Side chains at the interface between a nanobody and ribosomal protein bS6

The target was bS6, a protein of the small ribosomal subunit, from Actinomycetota. The site lay mainly across its beta strands, where aromatic and aliphatic side chains mixed with charged ones, and extended to a helix and the C-terminal tail.

Target sequence: MRRYEMMIIVTDTLEEEAAVAAFDRAKDILAQQGGTLLDEAWWGRRKLAYEINKRDFGYYGVLDFEGTSEAVAELERLLKISDDIVRFKTVRPEIRVRASA

Starting nanobody sequence: QVQLQESGGGLVQPGGSLRLSCAASGFTFGNHAMSWVRQAPGEGREWVSRIGRDGSYIYYADSVKGRFTIARDNVKNTLYLLMDSLKSDDTAVYYCARLGIDFETEELFYYWGQGTQVTVSS

The two are predicted to dock like this:
């Protein structure tokens, strides 16, 4: 069991309720693979890149969890073949802290 | 902008109780898991407890299990920590914390507030 962070971007062609459902299915897959959810956040629809003339949007969600490498591999496989997932990124976390405004 | 404001700390005798609150604003509170983190003088940060965005997926550090209770009120945008059977080892500044992301770099971090001091002494 190791700690992972996964950022998931869901297509903006979905209404937000459907995008949240797609994000929540990732949590279900994680649980089915024996993983333990440690943290989660949903930012909703956001611009994907901060560059002049780029207009792409997506729904941002993050999962922070513990799991085996096999659990992560299966979750990534299912996300990769899903039509609803634009992008995901899995990293081993390094905790950074910022004061609130 | 994200704002987190802790309150409810104070001086208490061993065995006493306190209720901490964290008022949140500047974001959709119900979309985020929330954490309590504490820091004693000269020590690192300790994640004390965490609660998922809908009140599920609750975590407690072993040092506080059975004594502390985390709760949230998504209508009032408030996170709570009910602390019972307090010990001197619980003396620390307590912060509420929320996961953040820098959308330009996609780096994760935590927001936390100014903190509230809890002091347990005989």
């Amino acid at each position: 069991m190791r700690r992972y962070e996964m950022m998931i971007i869901v297509t903006d062609t979905l209404e937000e309720e459907a995008a949240v459902a797609a994000f929540d299915r990732a949590k279900d897959i994680l649980a089915q693979q024996g993983g333990t959810l440690l943290d989660e956040a949903w930012w909703g629809r956001r611009k994907l890149a901060y560059e002049i003339n780029k207009r792409d949007f997506g729904y941002y969600g993050v999962l922070d969890f513990e799991g085996t490498s096999e659990a992560v591999a299966e979750l990534e496989r299912l996300l990769k073949i899903s039509d609803d997932i634009v992008r995901f990124k899995t990293v081993r976390p390094e905790i950074r802290v910022r004061a609130s405004a | 902008q994200v704002q987190l404001q802790e309150s409810g700390g104070g001086l208490v005798q061993p065995g006493g109780s306190l209720r901490l609150s964290c008022a949140a604003s500047g974001f959709t509170f119900g979309n985020h898991a929330m954490s309590w983190v504490r820091q004693a003088p000269g020590e690192g940060r300790e994640w004390v407890s965490r609660i998922g965005r809908d009140g599920s997926y609750i975590y407690y550090a072993d040092s506080v299990k059975g004594r502390f209770t985390i709760a949230r009120d998504n209508v009032k945008n408030t996170l709570y920590l009910l602390m019972d059977s307090l010990k001197s080892d619980d003396t620390a500044v307590y912060y509420c914390a929320r996961l953040g992301i820098d959308f330009e770099t996609e780096e994760l971090f935590y927001y936390w507030g100014q903190g509230t001091q809890v002091t347990v002494s005989s």

All structures and binding effects here were model predictions, so experiments might show something different. Residues were numbered sequentially along each chain, not by an antibody scheme. Each trial made a mutation in the best design so far, called the parent.

Trial 1 made p.Tyr57Phe in CDR2, and the variant was expected to bind more weakly than the parent. Either ring rested against target Leu37, so removing the hydroxyl left the local contact intact. Elsewhere, binder Leu4 lost touch with target Ser100, but the contacts gave no clear reason for the decline.

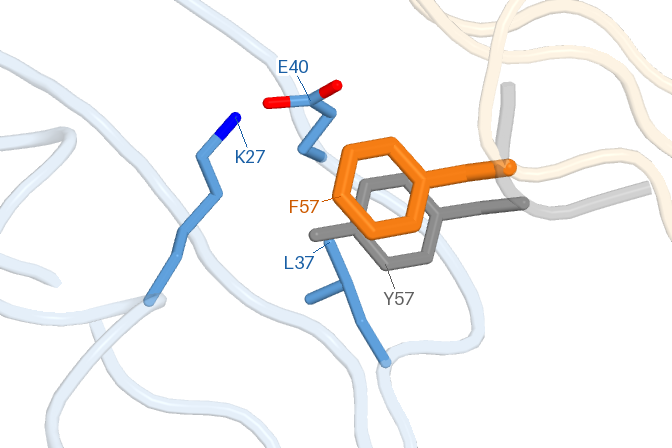
The p.Tyr57Phe mutation, with the old side chain in gray, the new one in orange, and target Lys27, Leu37 and Glu40 in blue. Only one of the repeated predictions is pictured each time, with dashes for its possible hydrogen bonds; the text follows the consensus of the predictions, so the two can differ.

In trial 2, once p.Tyr57Arg was introduced, the nanobody became a weaker binder in the prediction. Arginine still reached target Leu37, but it placed a positive charge near target Lys27. Binder Arg50 also came close to target Arg3, and binder Leu4 left target Ser100. Repulsion between like charges may have contributed.

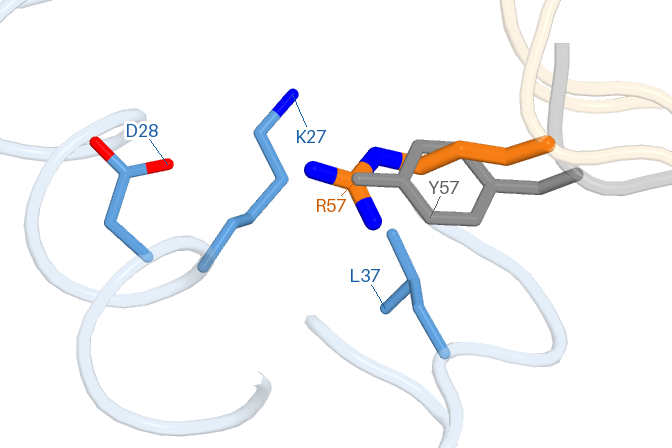
The p.Tyr57Arg mutation beside target Lys27, Asp28 and Leu37.

Trial 3 set p.Glu106Asp, in CDR3, against the parent, and its predicted binding was far inferior. The glutamate had lain against target Met7 and formed a salt bridge with target Arg87. The variant could not be placed reliably on the target, leaving its contacts unknown. Aspartate has the same charge but is one methylene shorter, which suggested that reach mattered here.

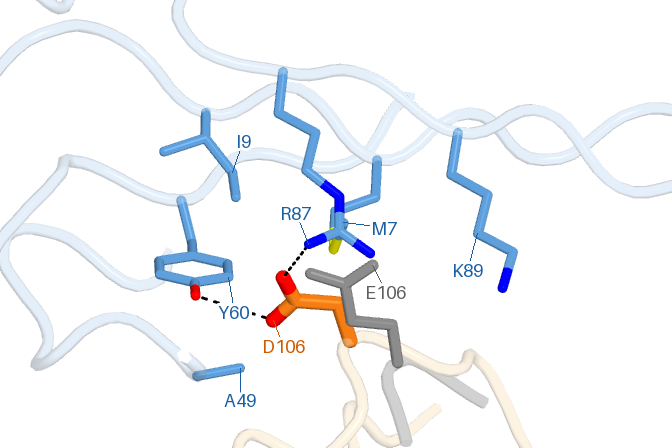
The p.Glu106Asp mutation with nearby target residues, including Met7, Arg87 and Lys89.

In trial 4, the CDR3 variant p.Phe103Arg was expected to bind far more weakly than the parent. The phenyl ring had nestled against target Trp43, Arg46 and Tyr60, whereas no dependable arrangement emerged for the variant. Arginine probably suited this patch poorly because it removed an aromatic surface and would have brought positive charge toward target Arg46.

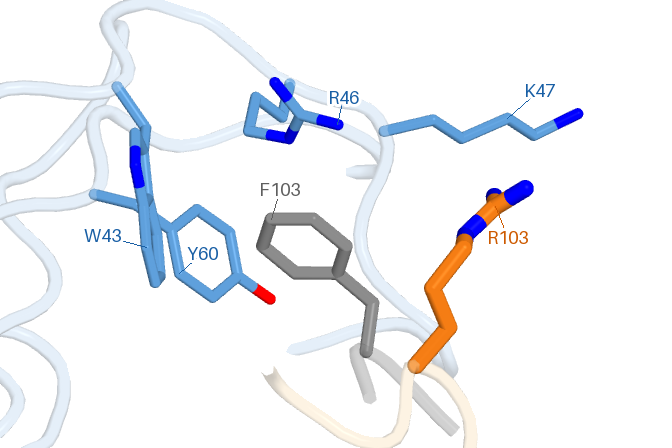
The p.Phe103Arg mutation among target Trp43, Arg46, Lys47 and Tyr60.

With p.Arg53Glu introduced into CDR2 in trial 5, the nanobody was predicted to become a much weaker binder. Although close to target Lys27, the arginine had formed salt bridges with target Asp24 and Glu40, and its backbone had hydrogen bonded to that glutamate. The variant's binding geometry was uncertain, but reversing the charge plausibly turned attraction to these acids into repulsion.

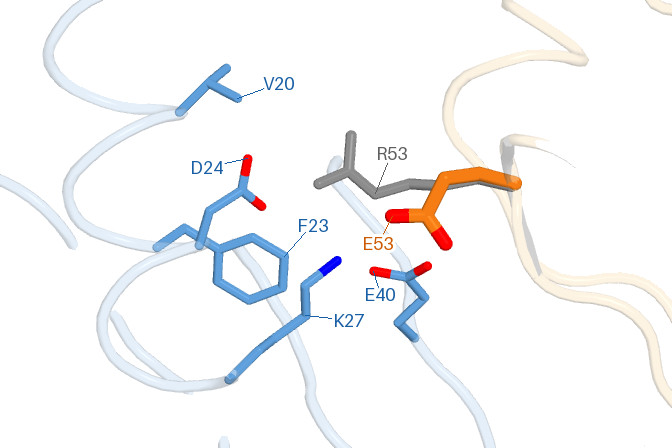
The p.Arg53Glu variant laid onto the parent's pose, near target Asp24, Lys27 and Glu40.

Trial 6 compared p.Ala33Gly, in CDR1, with the parent, still the starting design, and its computed binding was superior. Alanine had touched target Asp39 and Glu40 while making a backbone hydrogen bond to the latter. Glycine gave up the packing and kept the bond. Binder Arg50 lost contact with target Asp39 and approached target Arg3, while binder Leu4 left target Ser100. These changes did not explain the gain, though removing the methyl may have eased a tight approach between backbones. This variant became the parent.

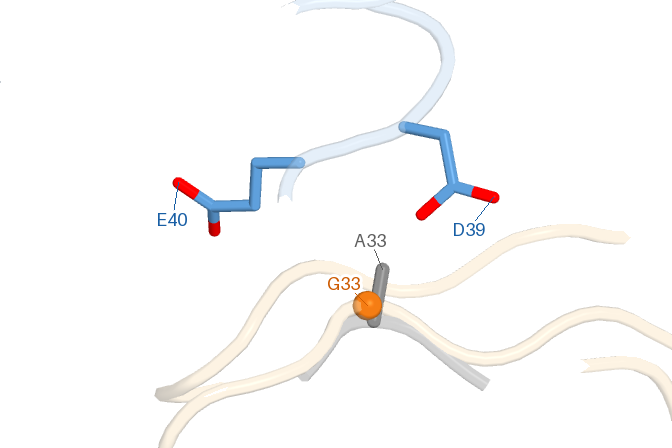
The p.Ala33Gly mutation next to target Asp39 and Glu40.

Trial 7 repeated p.Phe103Arg, now alongside binder Gly33, and the variant was expected to bind far more weakly than this parent. Again no trustworthy complex emerged. The change in CDR1 had apparently done nothing to make the ring's packing against target Trp43, Arg46 and Tyr60 dispensable.

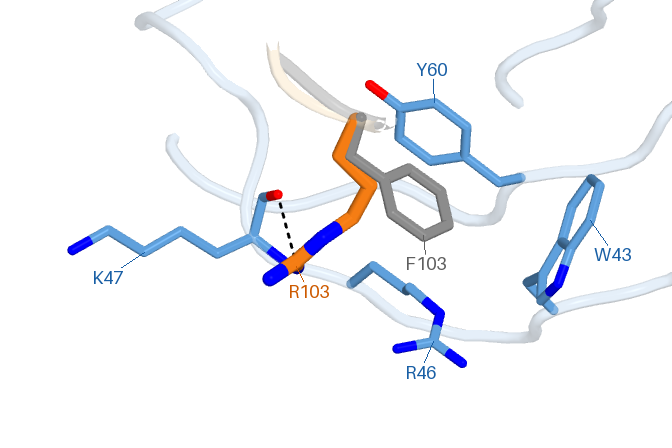
The p.Phe103Arg mutation with target Trp43, Arg46, Lys47 and Tyr60.

Once p.Arg50Lys was introduced into CDR2 in trial 8, the modelled nanobody became a weaker binder. Like arginine, lysine touched target Leu38 and sat near target Arg3. It also packed against that arginine and gained salt bridges with target Asp39 and Asp64. Among several shifts elsewhere, however, hydrogen bonds were lost from binder Tyr110 to target Asp39 and from the binder's Arg53 backbone to target Glu40. Those losses may have outweighed the new charge pairs.

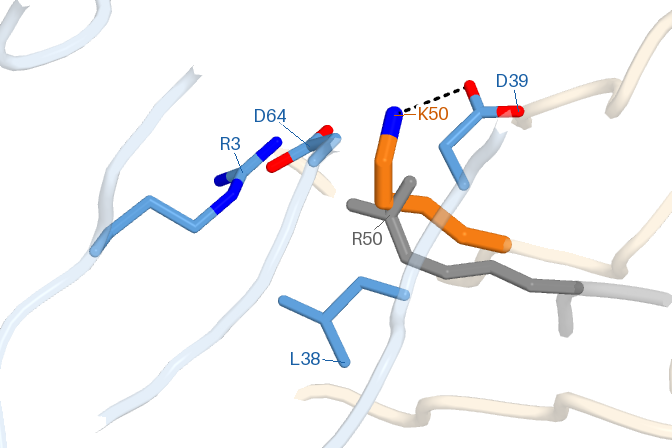
The p.Arg50Lys mutation near target Arg3, Leu38, Asp39 and Asp64.

Trial 9 set p.Tyr57Phe against the Gly33 parent, and its predicted binding was superior. Here tyrosine already touched target Leu37, Leu38 and Glu40, and phenylalanine extended the packing to target Asp39. The gain came despite lost salt bridges from binder Asp102 to target Arg98 and from binder Glu107 to target Arg96. The same mutation had been unfavorable in trial 1, so the glycine had probably let the ring settle where a hydroxyl was no longer useful. Phe57 was carried forward with Gly33.

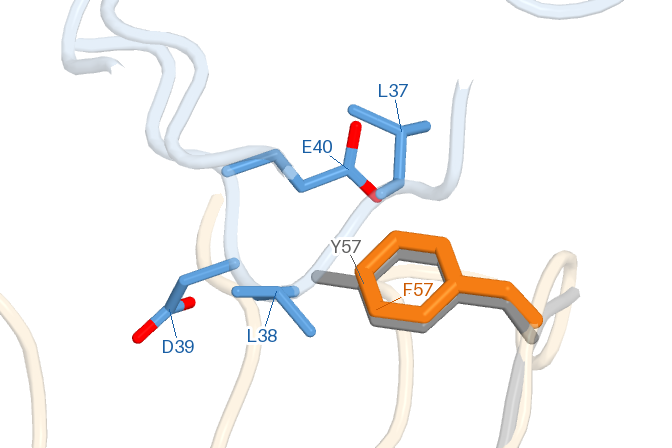
The p.Tyr57Phe mutation along target Leu37, Leu38, Asp39 and Glu40.

In trial 10, the CDR1 variant p.His32Phe was expected to bind more tightly than the parent. Both side chains contacted target Ala41 and Trp43, and binder Leu99 now reached that alanine too. A larger, less polar ring probably matched these hydrophobic neighbors better than the imidazole had. Phe32 joined Gly33 and Phe57 in the parent.

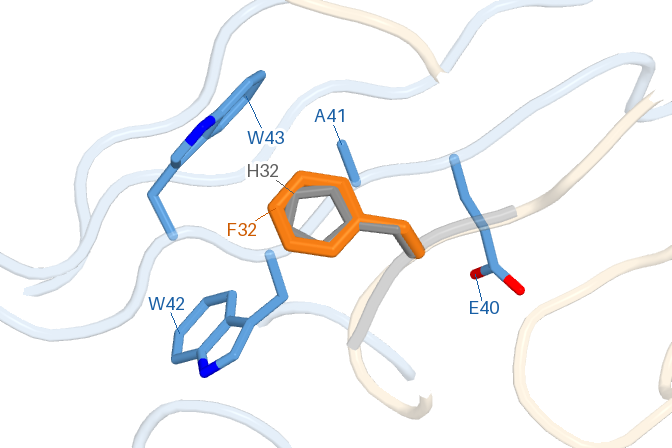
The p.His32Phe mutation beside target Glu40, Ala41, Trp42 and Trp43.

When p.Phe57Tyr was introduced in trial 11, the nanobody was predicted to become a weaker binder. Tyrosine preserved the packing along target Leu37 through Glu40 and added hydrogen bonds to the backbone of target Asp39 and Glu40. The contacts alone did not explain the result. A hydroxyl must shed water to enter an interface, and the new bonds may not have repaid that cost.

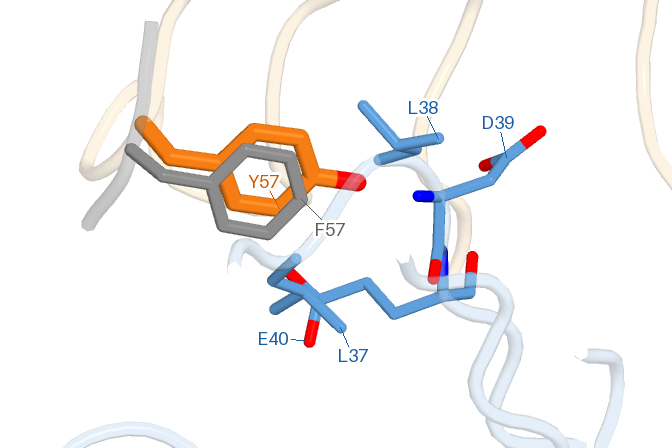
The p.Phe57Tyr mutation with target Leu37, Leu38, Asp39 and Glu40.

Trial 12 compared p.Ile101Leu, in CDR3, with the parent, and their computed binding was practically indistinguishable. Isoleucine had touched target Trp43, while leucine also reached target Met7 and Tyr60, and further packing appeared elsewhere. The two hydrophobic isomers seemed to serve about equally well despite the added contacts. The parent kept Ile101.

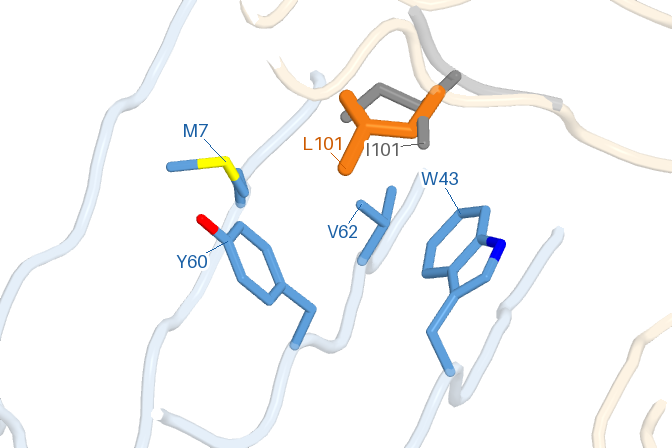
The p.Ile101Leu mutation among target Met7, Trp43, Tyr60 and Val62.

In trial 13, the p.Phe32Tyr variant was expected to bind far more weakly than the parent. The ring stayed against target Ala41 and Trp43 and gained a hydrogen bond to that tryptophan. Nothing in these contacts accounted for so large a decline. Since phenylalanine had also outperformed histidine, the likeliest reading was that this spot preferred a ring without polar groups.

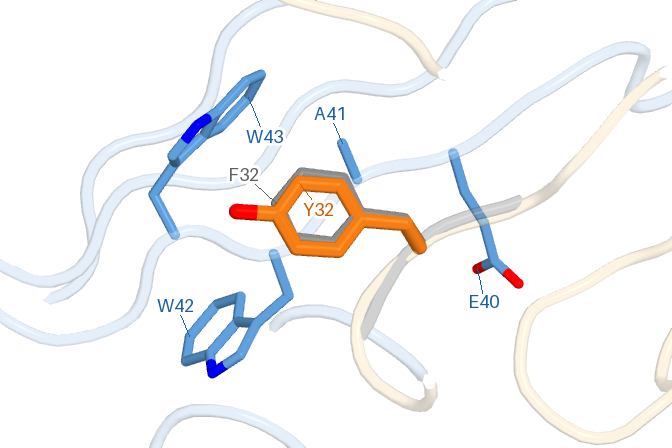
The p.Phe32Tyr mutation near target Glu40, Ala41, Trp42 and Trp43.

Once p.Phe109Asp was introduced into CDR3 in trial 14, the modelled nanobody became neither an appreciably tighter nor a weaker binder. Phenylalanine had leaned on target Arg96 and Arg98, whereas aspartate touched only the latter. Binder Tyr110 lost its backbone hydrogen bonds to those arginines, and binder Arg50 lost its bond to the backbone of target Leu38. General attraction between the acid and its basic surroundings may have compensated, although no salt bridge appeared. The parent kept Phe109.

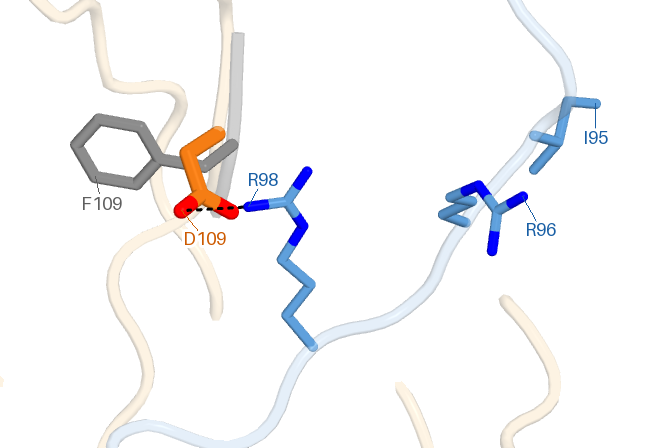
The p.Phe109Asp mutation beside target Ile95, Arg96 and Arg98.

Trial 15 set p.Phe57Leu against the parent, and its predicted binding was far inferior. Where the ring had spanned target Leu37 through Glu40, leucine reached only Leu37. Binder Arg50 lost its hydrogen bond to target Leu38, and binder Arg53 lost its salt bridge with target Asp24 and its backbone bond to target Glu40. A contact gained between binder Ile101 and target Met7 offered little apparent relief. The broad, flat ring seemed to support the neighboring CDR2 interactions as well as its own.

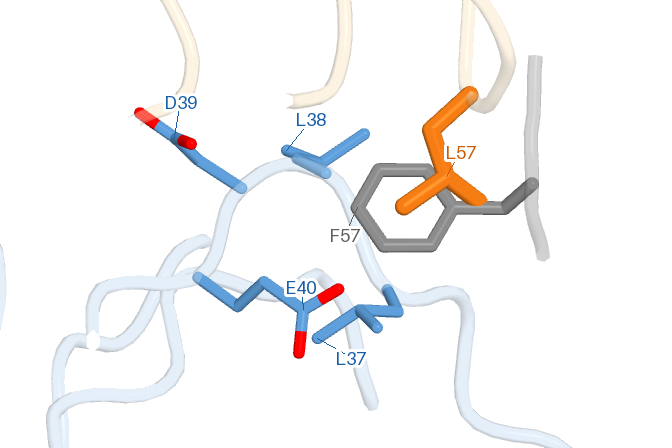
The p.Phe57Leu mutation along target Leu37, Leu38, Asp39 and Glu40.

In trial 16, the p.Phe103Leu variant was expected to bind more weakly than the parent. Leucine remained against target Arg46 and Tyr60 but no longer met target Trp43, and the hydrogen bond from binder Arg50 to target Leu38 disappeared. The decline was milder than with arginine, suggesting that a smaller hydrophobic side chain could do part of the ring's work.

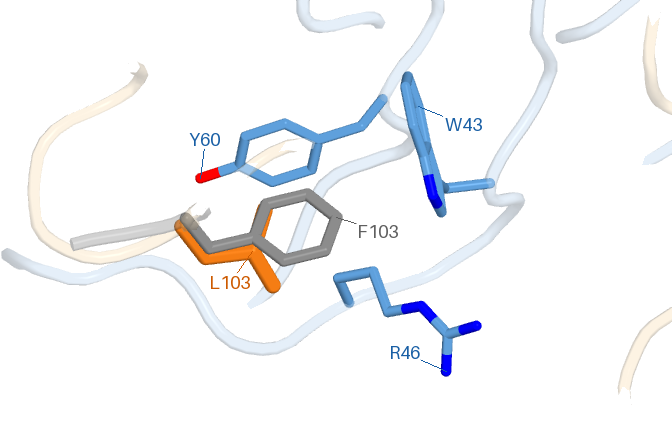
The p.Phe103Leu mutation among target Trp43, Arg46 and Tyr60.

With p.Tyr110Trp introduced into CDR3 in trial 17, the nanobody was predicted to become a weaker binder. Backbone pairing with target Arg96 and Arg98 survived, but the tyrosine's hydrogen bond to target Asp39 gave way to simple packing. Binder Arg50 also lost its bond to target Leu38, and binder Glu106 its salt bridge with target Lys89. Here the hydroxyl probably had a useful partner, though the bulk of the indole may also have mattered.

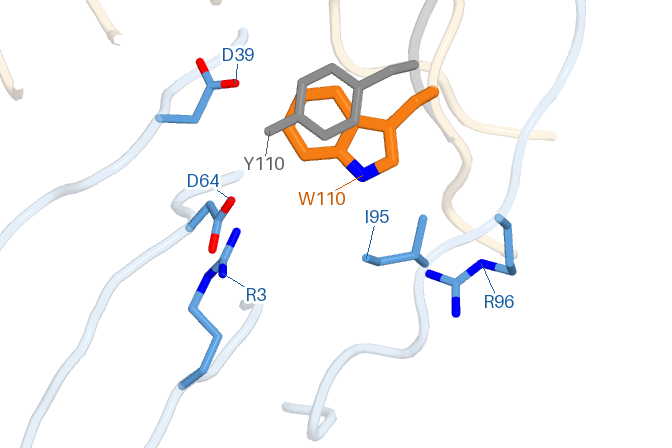
The p.Tyr110Trp mutation with target Arg3, Asp39, Asp64, Ile95 and Arg96.

The best design overall was p.His32Phe+p.Ala33Gly+p.Tyr57Phe. It was predicted to bind far better than the starting nanobody, and its interface was modelled with confidence.

Final nanobody sequence: QVQLQESGGGLVQPGGSLRLSCAASGFTFGNFGMSWVRQAPGEGREWVSRIGRDGSFIYYADSVKGRFTIARDNVKNTLYLLMDSLKSDDTAVYYCARLGIDFETEELFYYWGQGTQVTVSS

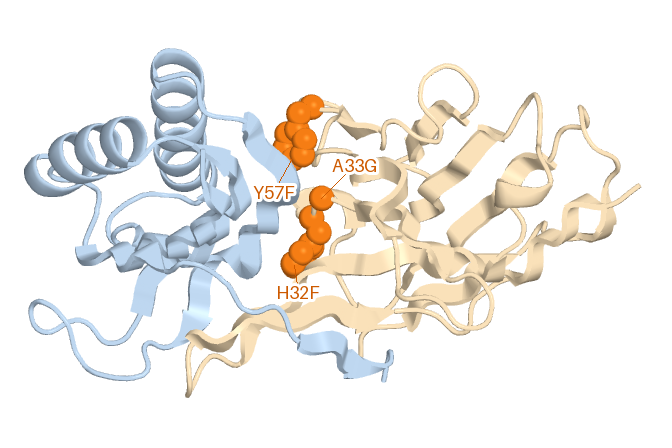
The whole final complex, with the target in pale blue, the binder in pale orange, and the side chains changed by p.His32Phe+p.Ala33Gly+p.Tyr57Phe as orange spheres.

The predictions favored a binder that lay closely along the target strand from Leu37 to Trp43. That meant glycine at binder position 33, paired through its backbone with target Glu40, and phenylalanine at positions 32 and 57, the latter preferred to tyrosine only once the glycine was present. Binder position 103 was best served by phenylalanine against target Trp43, Arg46 and Tyr60. Among polar binder residues, the predictions favored Arg53 facing target Asp24 and Glu40, the full reach of Glu106 toward target Arg87 and Lys89, Tyr110 bonded to target Asp39, and arginine over lysine at position 50. Binder Asn31 and Trp112 added backbone pairing but were never varied, while position 101 tolerated leucine and position 109 aspartate.

The changes to avoid, on these predictions, were replacing the rings at binder positions 57 and 103 with leucine or arginine, reversing the charge at 53, shortening the acid at 106, and enlarging the ring at 110. The final interface also disfavored a hydroxyl at 32 or 57, even where it formed new hydrogen bonds.